Review of a minibinder design against SlyA

The target was the transcriptional regulator SlyA from Mycobacteriaceae.

Target sequence: MDIDGTATLGYLLTRTATSLRGKVAARLEPMGLSLPEYICMHILRTYPGMSNSELARQAMVTRQAMNAVLHRLEQEGLISRPENADHGRSLPARLTRRGTTQLEKAAEAVTAAENEVMEKLTADERRALKAMLAKCVPSQLP

Starting binder sequence: MTLEERMRRDFGDEAYEAVMGSPNYRWQALQFAAHYAEARRRGNERSAREAYEGARLLFRLFLEFNQ

Predicted structure:
Amino acid sequence: MDIDGTATLGYLLTRTATSLRGKVAARLEPMGLSLPEYICMHILRTYPGMSNSELARQAMVTRQAMNAVLHRLEQEGLISRPENADHGRSLPARLTRRGTTQLEKAAEAVTAAENEVMEKLTADERRALKAMLAKCVPSQLP
Amino acid sequence: MTLEERMRRDFGDEAYEAVMGSPNYRWQALQFAAHYAEARRRGNERSAREAYEGARLLFRLFLEFNQ
């Protein structure tokens, strides 16, 4: 970390978040999950039935990219859509039992990636950092 | 070379424009670019290299996430 005072907070947050995403993606790859698939499943666990448009917005990707992610997750049996009885309109997606199990395994990989990013911090410093960041966000996703 | 010129060299103009056309990724790329320019102006080559490498990772993640 550059401690000479030339780095802004914005730069430090961006660099750390980018590094974290890279490490998460690398740890998910051996289990056959992409980072976008993990993000989508994580959001659906917290907000079951969220629409495709809202999922794309929350994951900060295009609707087209999110539609592709949802299609792949459905093909793998990790999400399902209830049968639509209302004139062919799609119902919102939900995690299957298999999807929930896979997400739990993925969460372990995410924790490992977080530990790598934070490896130079004590446990107290990690808790303090998370608490301070939580105070700064206008809304949180679990 | 500016950070923009380096990213265009490394990933091509089409990929560069795609990243910068995404508001979320554009903001992040600009954080790296601003720091890179300042580090270069001050002669801090280690800090400039770190910003460059961070930007490369950001671009690779974009390509993976938005294919």
């Amino acid at each position: 970390m550059d401690i000479d005072g030339t780095a802004t907070l914005g730069y430090l947050l961006t660099r750390t978040a980018t590094s974290l995403r890279g490490k998460v993606a690398a740890r998910l790859e051996p289990m056959g999950l992409s980072l976008p698939e993990y993000i989508c499943m994580h959001i659906l666990r917290t907000y079951p039935g969220m629409s495709n448009s809202e999922l794309a917005r929350q994951a900060m990707v295009t609707r087209q990219a999110m539609n592709a992610v949802l299609h792949r997750l459905e093909q793998e049996g990790l999400i399902s859509r209830p049968e639509n009885a209302d004139h062919g309109r799609s119902l919102p997606a939900r995690l299957t039992r298999r999807g929930t199990t896979q997400l739990e395994k993925a969460a372990e990989a995410v924790t490992a990636a977080e530990n790598e990013v934070m490896e130079k911090l004590t446990a107290d410093e990690r808790r303090a950092l998370k608490a301070m960041l939580a105070k700064c966000v206008p809304s949180q996703l679990p | 070379m500016t950070l923009e010129e380096r990213m265009r060299r490394d990933f091509g103009d089409e990929a560069y424009e795609a990243v910068m056309g995404s508001p979320n990724y554009r903001w992040q790329a600009l954080q790296f670019a601003a720091h890179y320019a300042e580090a270069r102006r001050r002669g801090n080559e280690r800090s400039a290299r770190e910003a460059y490498e961070g930007a490369r990772l950001l671009f690779r993640l974009f390509l993976e996430f938005n294919q």

All structures and binding effects described here were predicted by computation, and none was measured.

The first variant, G54F, greatly underperformed the starting design, the initial baseline, in silico. G54, in the binder's fourth helix, had only grazed target T18, and with phenylalanine there the binder could not be placed reliably. Glycine probably let the helix lie close to the target, leaving no room for an aromatic ring.

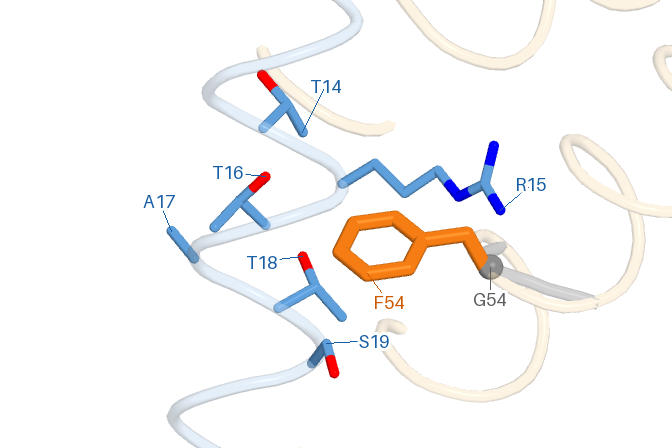
G54F overlaid on the baseline pose near target T14 to S19, with the old side chain gray, the new one orange and target residues blue. The close-ups each come from a single predicted structure, whose polar contacts are dashed; the text follows the consensus of the predictions, so the two can differ.

L61P was predicted to diminish binding sharply. The leucine, also in helix 4, had rested against target R21, whereas the variant had no dependable bound position. Proline removes much of that nonpolar surface and cannot donate a backbone hydrogen bond, so both the contact and the helix may have suffered.

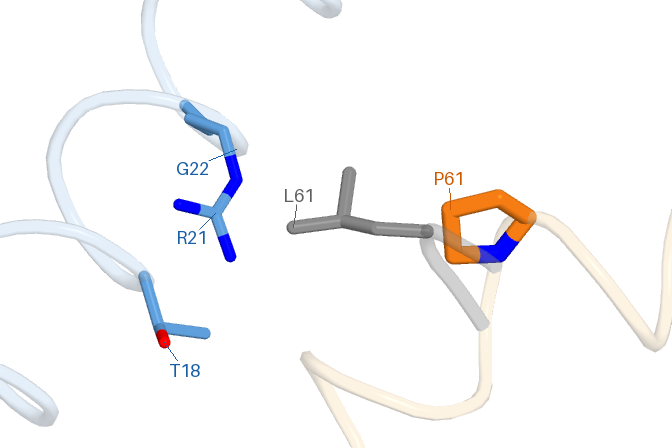
L61P overlaid on the baseline pose, with target T18, R21 and G22.

With S47E, predicted binding was essentially unchanged. The serine in helix 4 had scarcely reached target Y11, while the longer glutamate met target I3 and formed a salt bridge with target R15. These plausible contacts brought no net advantage in this background, and the mutation was set aside.

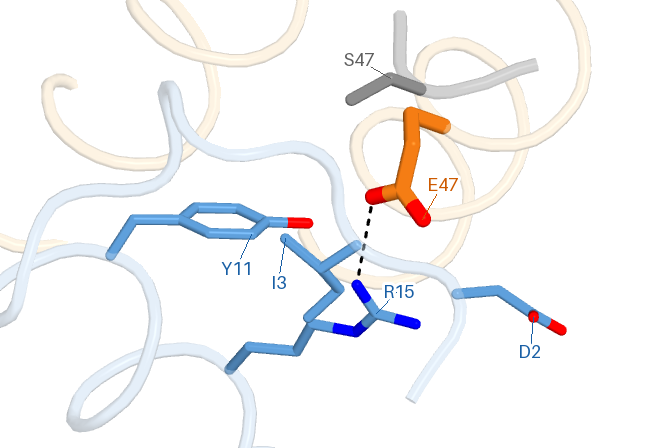
S47E with target D2, I3, Y11 and R15.

F32I also left predicted affinity about level and was not kept. From helix 3, isoleucine covered target Y11, T14 and R15, as phenylalanine had. Binder Y25 and L58 gained contact with target M60 and T18, respectively, while binder Q31 lost target T14. Binder E50 exchanged its packing and salt bridge with target R15 for a backbone hydrogen bond. The gains and losses may have balanced.

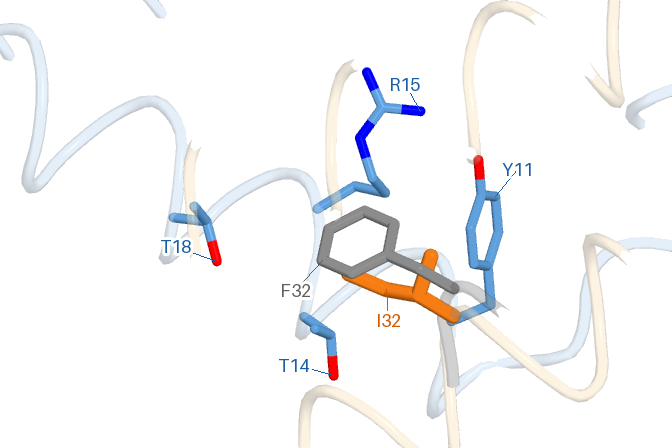
F32I with target Y11, T14, R15 and T18.

F65E made the design far less likely to bind, by the model. The phenylalanine at the end of helix 4 had lain against target P36 and V61, and no convincing complex emerged with glutamate. A charged group is costly to remove from water and probably suited this nonpolar patch poorly.

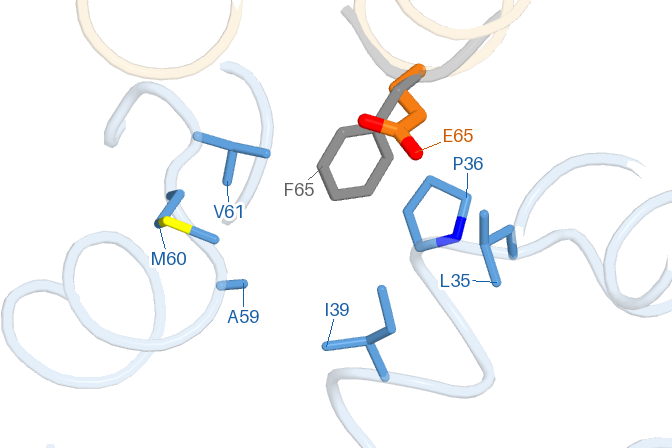
F65E overlaid on the baseline pose, with target L35, P36, I39 and A59 to V61.

A29F outperformed the starting design in silico and became the baseline. Neither residue at this helix 3 position kept a steady contact with the target, but binder H35 gained packing and a hydrogen bond with target D4. The benefit was presumably indirect, perhaps because the larger side chain changed how the binder's helices settled together.

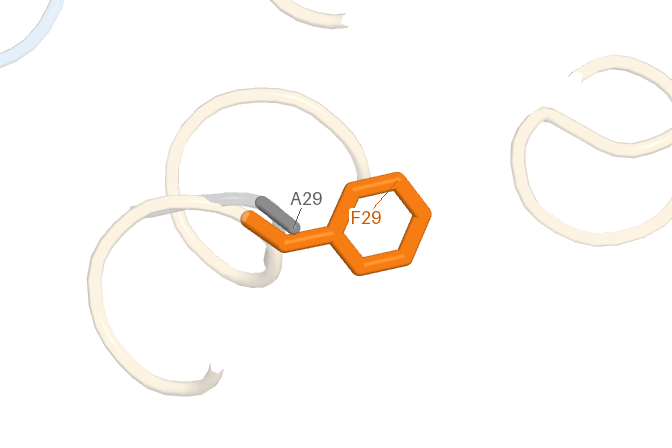
A29F, with no target residue close enough to be drawn.

Adding L30E increased predicted affinity, and the baseline became A29F+L30E. This neighboring position had no lasting target contact before or after, and the hydrogen bond from binder H35 to target D4 disappeared, so the contacts did not explain the gain. Glutamate may simply have suited a water-facing site better than leucine.

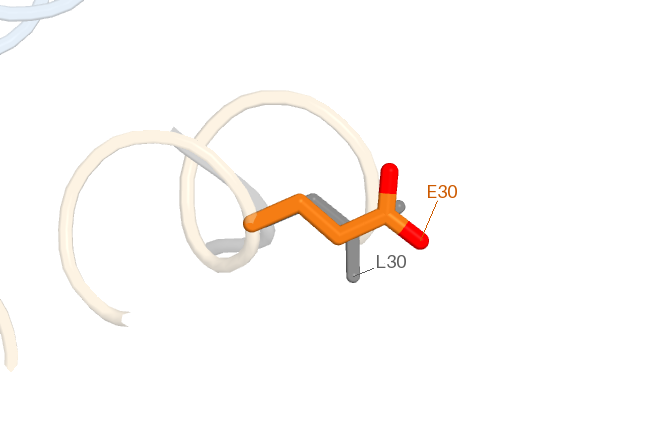
L30E, with no target residue near enough to show.

F65E, tried again on this baseline, reduced predicted binding severely. The ring had by now been lying against target A25, S34, L35 and P36, and its replacement again left the binder without a reliable placement. The same result in two backgrounds supported the inference that this patch needed a hydrophobic partner.

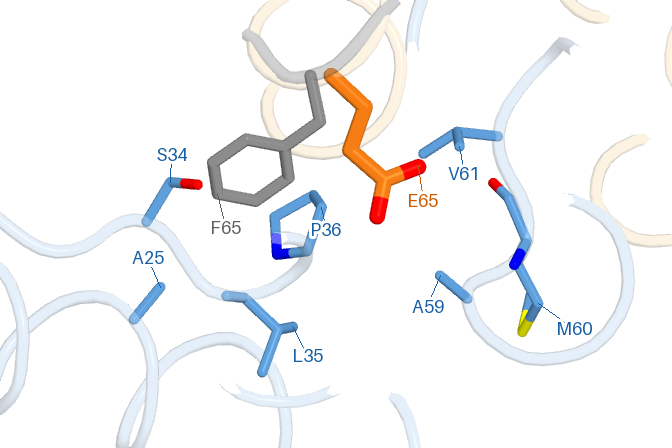
F65E overlaid on the baseline pose, with target A25, S34 to P36 and A59 to V61.

E50Q caused a large decrease in predicted affinity. E50, in helix 4, had lain along target R15 and formed a salt bridge with it, while the variant yielded no trustworthy complex. Glutamine is nearly the same size but neutral, which pointed to the negative charge as the important feature. Since F32I had lost this bridge without penalty, the charge may have mattered more than one exact pairing.

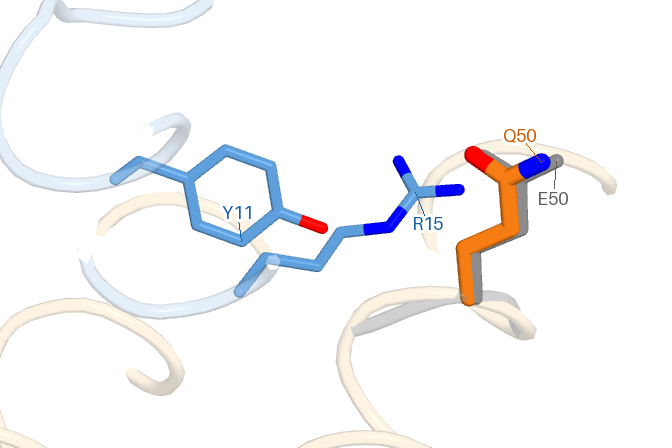
E50Q overlaid on the baseline pose, with target Y11 and R15.

L57P underperformed the baseline by a wide margin in silico. Leucine had covered target T18 and G22, but proline only brushed T18, and binder F32 lost its own contact with that threonine. Lost reach and distortion of helix 4 probably both contributed.

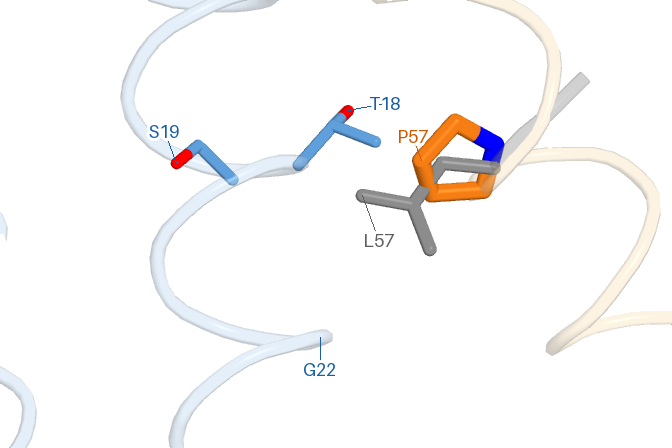
L57P with target T18, S19 and G22.

N24P made no appreciable difference to predicted binding and was not carried forward. Proline touched target M60 as asparagine had, and binder H35 regained its hydrogen bond to target D4. The position lay near the start of helix 3, where proline is generally easier to accommodate than within a helix, as at binder positions 57 and 61.

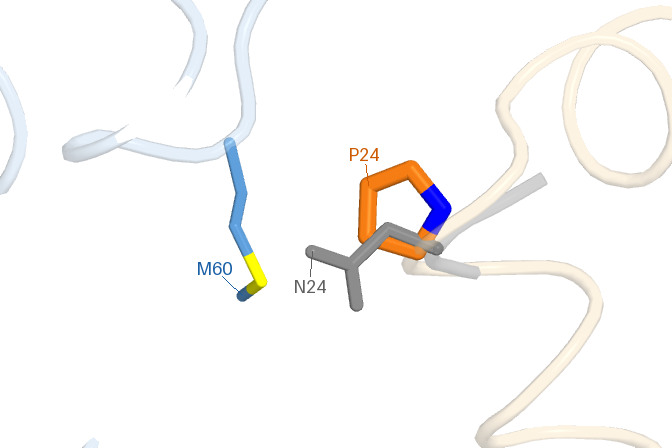
N24P with target M60.

S47E, this time added to A29F+L30E, improved predicted binding and joined the baseline. Serine had made only glancing contact with target D4 and Y11, and glutamate again reached target I3 and paired with target R15. New hydrogen bonds also linked binder Y25 to the target M60 backbone, binder N44 to target D4, and binder N66 to target T62, although binder H35 no longer leaned on D4. Because glutamate's own contacts matched those of the earlier attempt, the gain may have come from better seating across the interface.

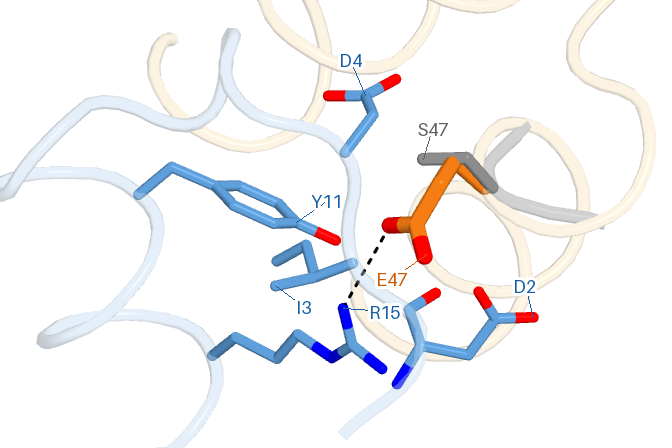
S47E with target D2, I3, D4, Y11 and R15.

By the model, E47K was much less likely to bind than the new baseline. Where glutamate had engaged target I3 and R15, lysine gave no credible bound arrangement. Neutral serine had been tolerated here, so repulsion between lysine and target R15 was a likelier cause than the missing salt bridge alone.

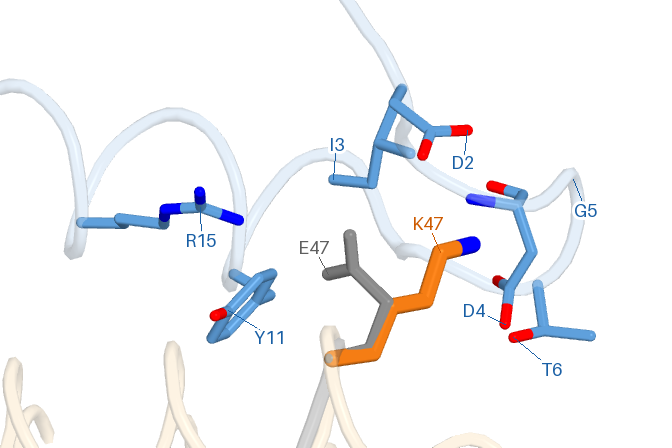
E47K overlaid on the baseline pose, with target D2 to T6, Y11 and R15.

Predicted affinity decreased with L57I. Isoleucine kept the contact with target T18 but not G22, and binder N66 lost a hydrogen bond to target T62. Leucine branches farther from the backbone and apparently reached better into the space over the target's glycine. Both replacements at this position lost that contact, though isoleucine was less damaging than proline.

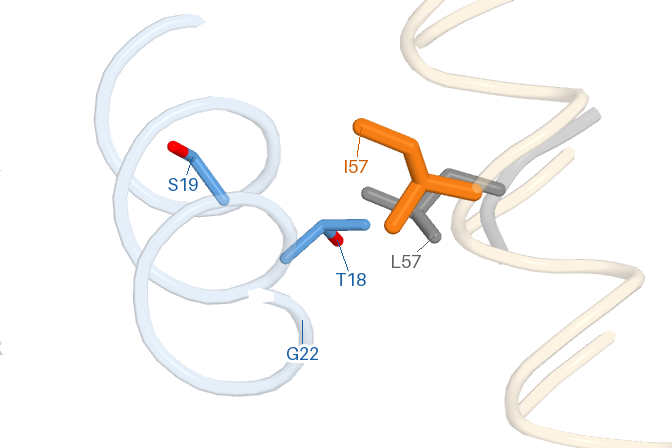
L57I with target T18, S19 and G22.

F32M was predicted to diminish binding. Methionine still touched target Y11, T14, R15 and T18, but the surroundings shifted. Binder E47 lost its salt bridge to target R15, binder E50 traded packing against that arginine for a backbone hydrogen bond, and binder F65 lost target S34. As isoleucine had been tolerated, albeit in an earlier background, methionine's flexibility seemed a more likely cause than the missing ring.

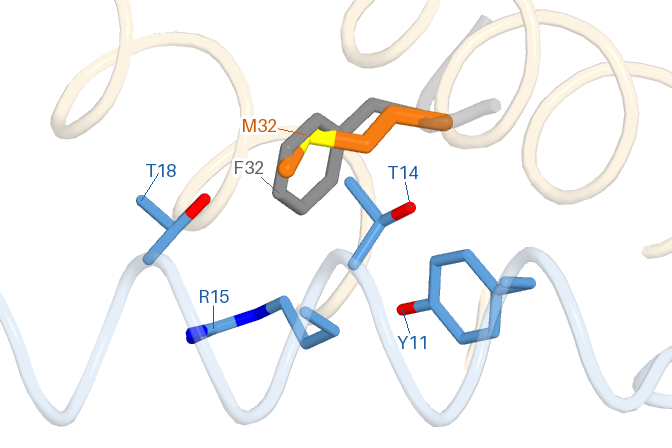
F32M with target Y11, T14, R15 and T18.

E38A performed on a par with the baseline in silico and was not adopted. The glutamate in helix 3 had just skimmed target T6, and alanine made no persistent contact, consistent with a peripheral position. Binder N44 lost its hydrogen bond to target D4 and binder E47 its salt bridge to target R15, suggesting that neither link was indispensable.

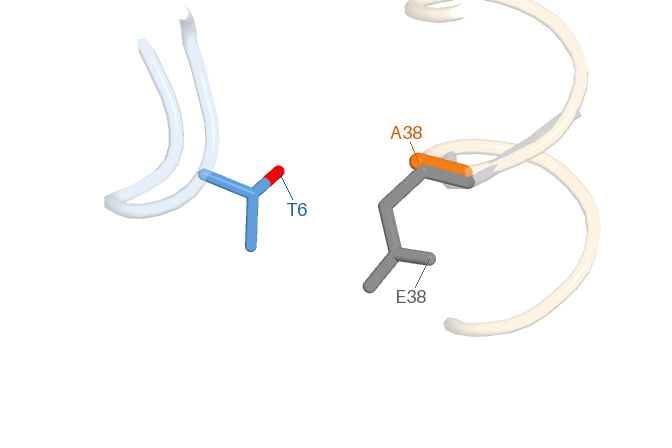
E38A with target T6.

The best design overall was A29F+L30E+S47E. It far outperformed the starting design in silico, and its interface was predicted with confidence.

Final binder sequence: MTLEERMRRDFGDEAYEAVMGSPNYRWQFEQFAAHYAEARRRGNEREAREAYEGARLLFRLFLEFNQ

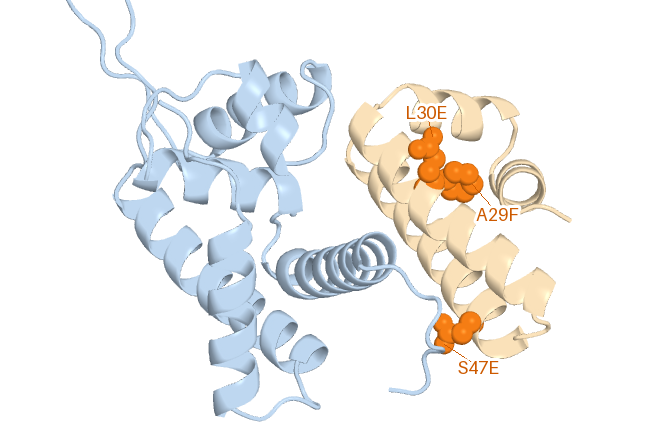
The whole final complex, with the target pale blue, the binder pale orange and the side chains of A29F+L30E+S47E as orange spheres.

Taken together, the predictions favored a binder that laid nonpolar side chains from helices 3 and 4 along the target. Binder position 32 suited a fairly rigid hydrophobic residue against target Y11, T14 and R15. Leucine was preferred at 57 over target T18 and G22 and at 61 against target R21, as was phenylalanine at 65 beside target P36, while position 54 appeared to need very little bulk. Near target R15, the predictions favored negative charge, strongly at binder position 50 and depending on background at 47. Binder Y25, Q28, Q31, H35, N44, A51 and N66 completed the modelled interface but were never varied, and binder F29 and E30 helped without steady target contact.

The predictions argued against a bulky ring at binder position 54, proline at 57 or 61, glutamate at 65, a neutralized E50 and lysine at 47. Less severely, they also disfavored isoleucine at 57 and methionine at 32, where being hydrophobic was apparently not enough without a suitable shape.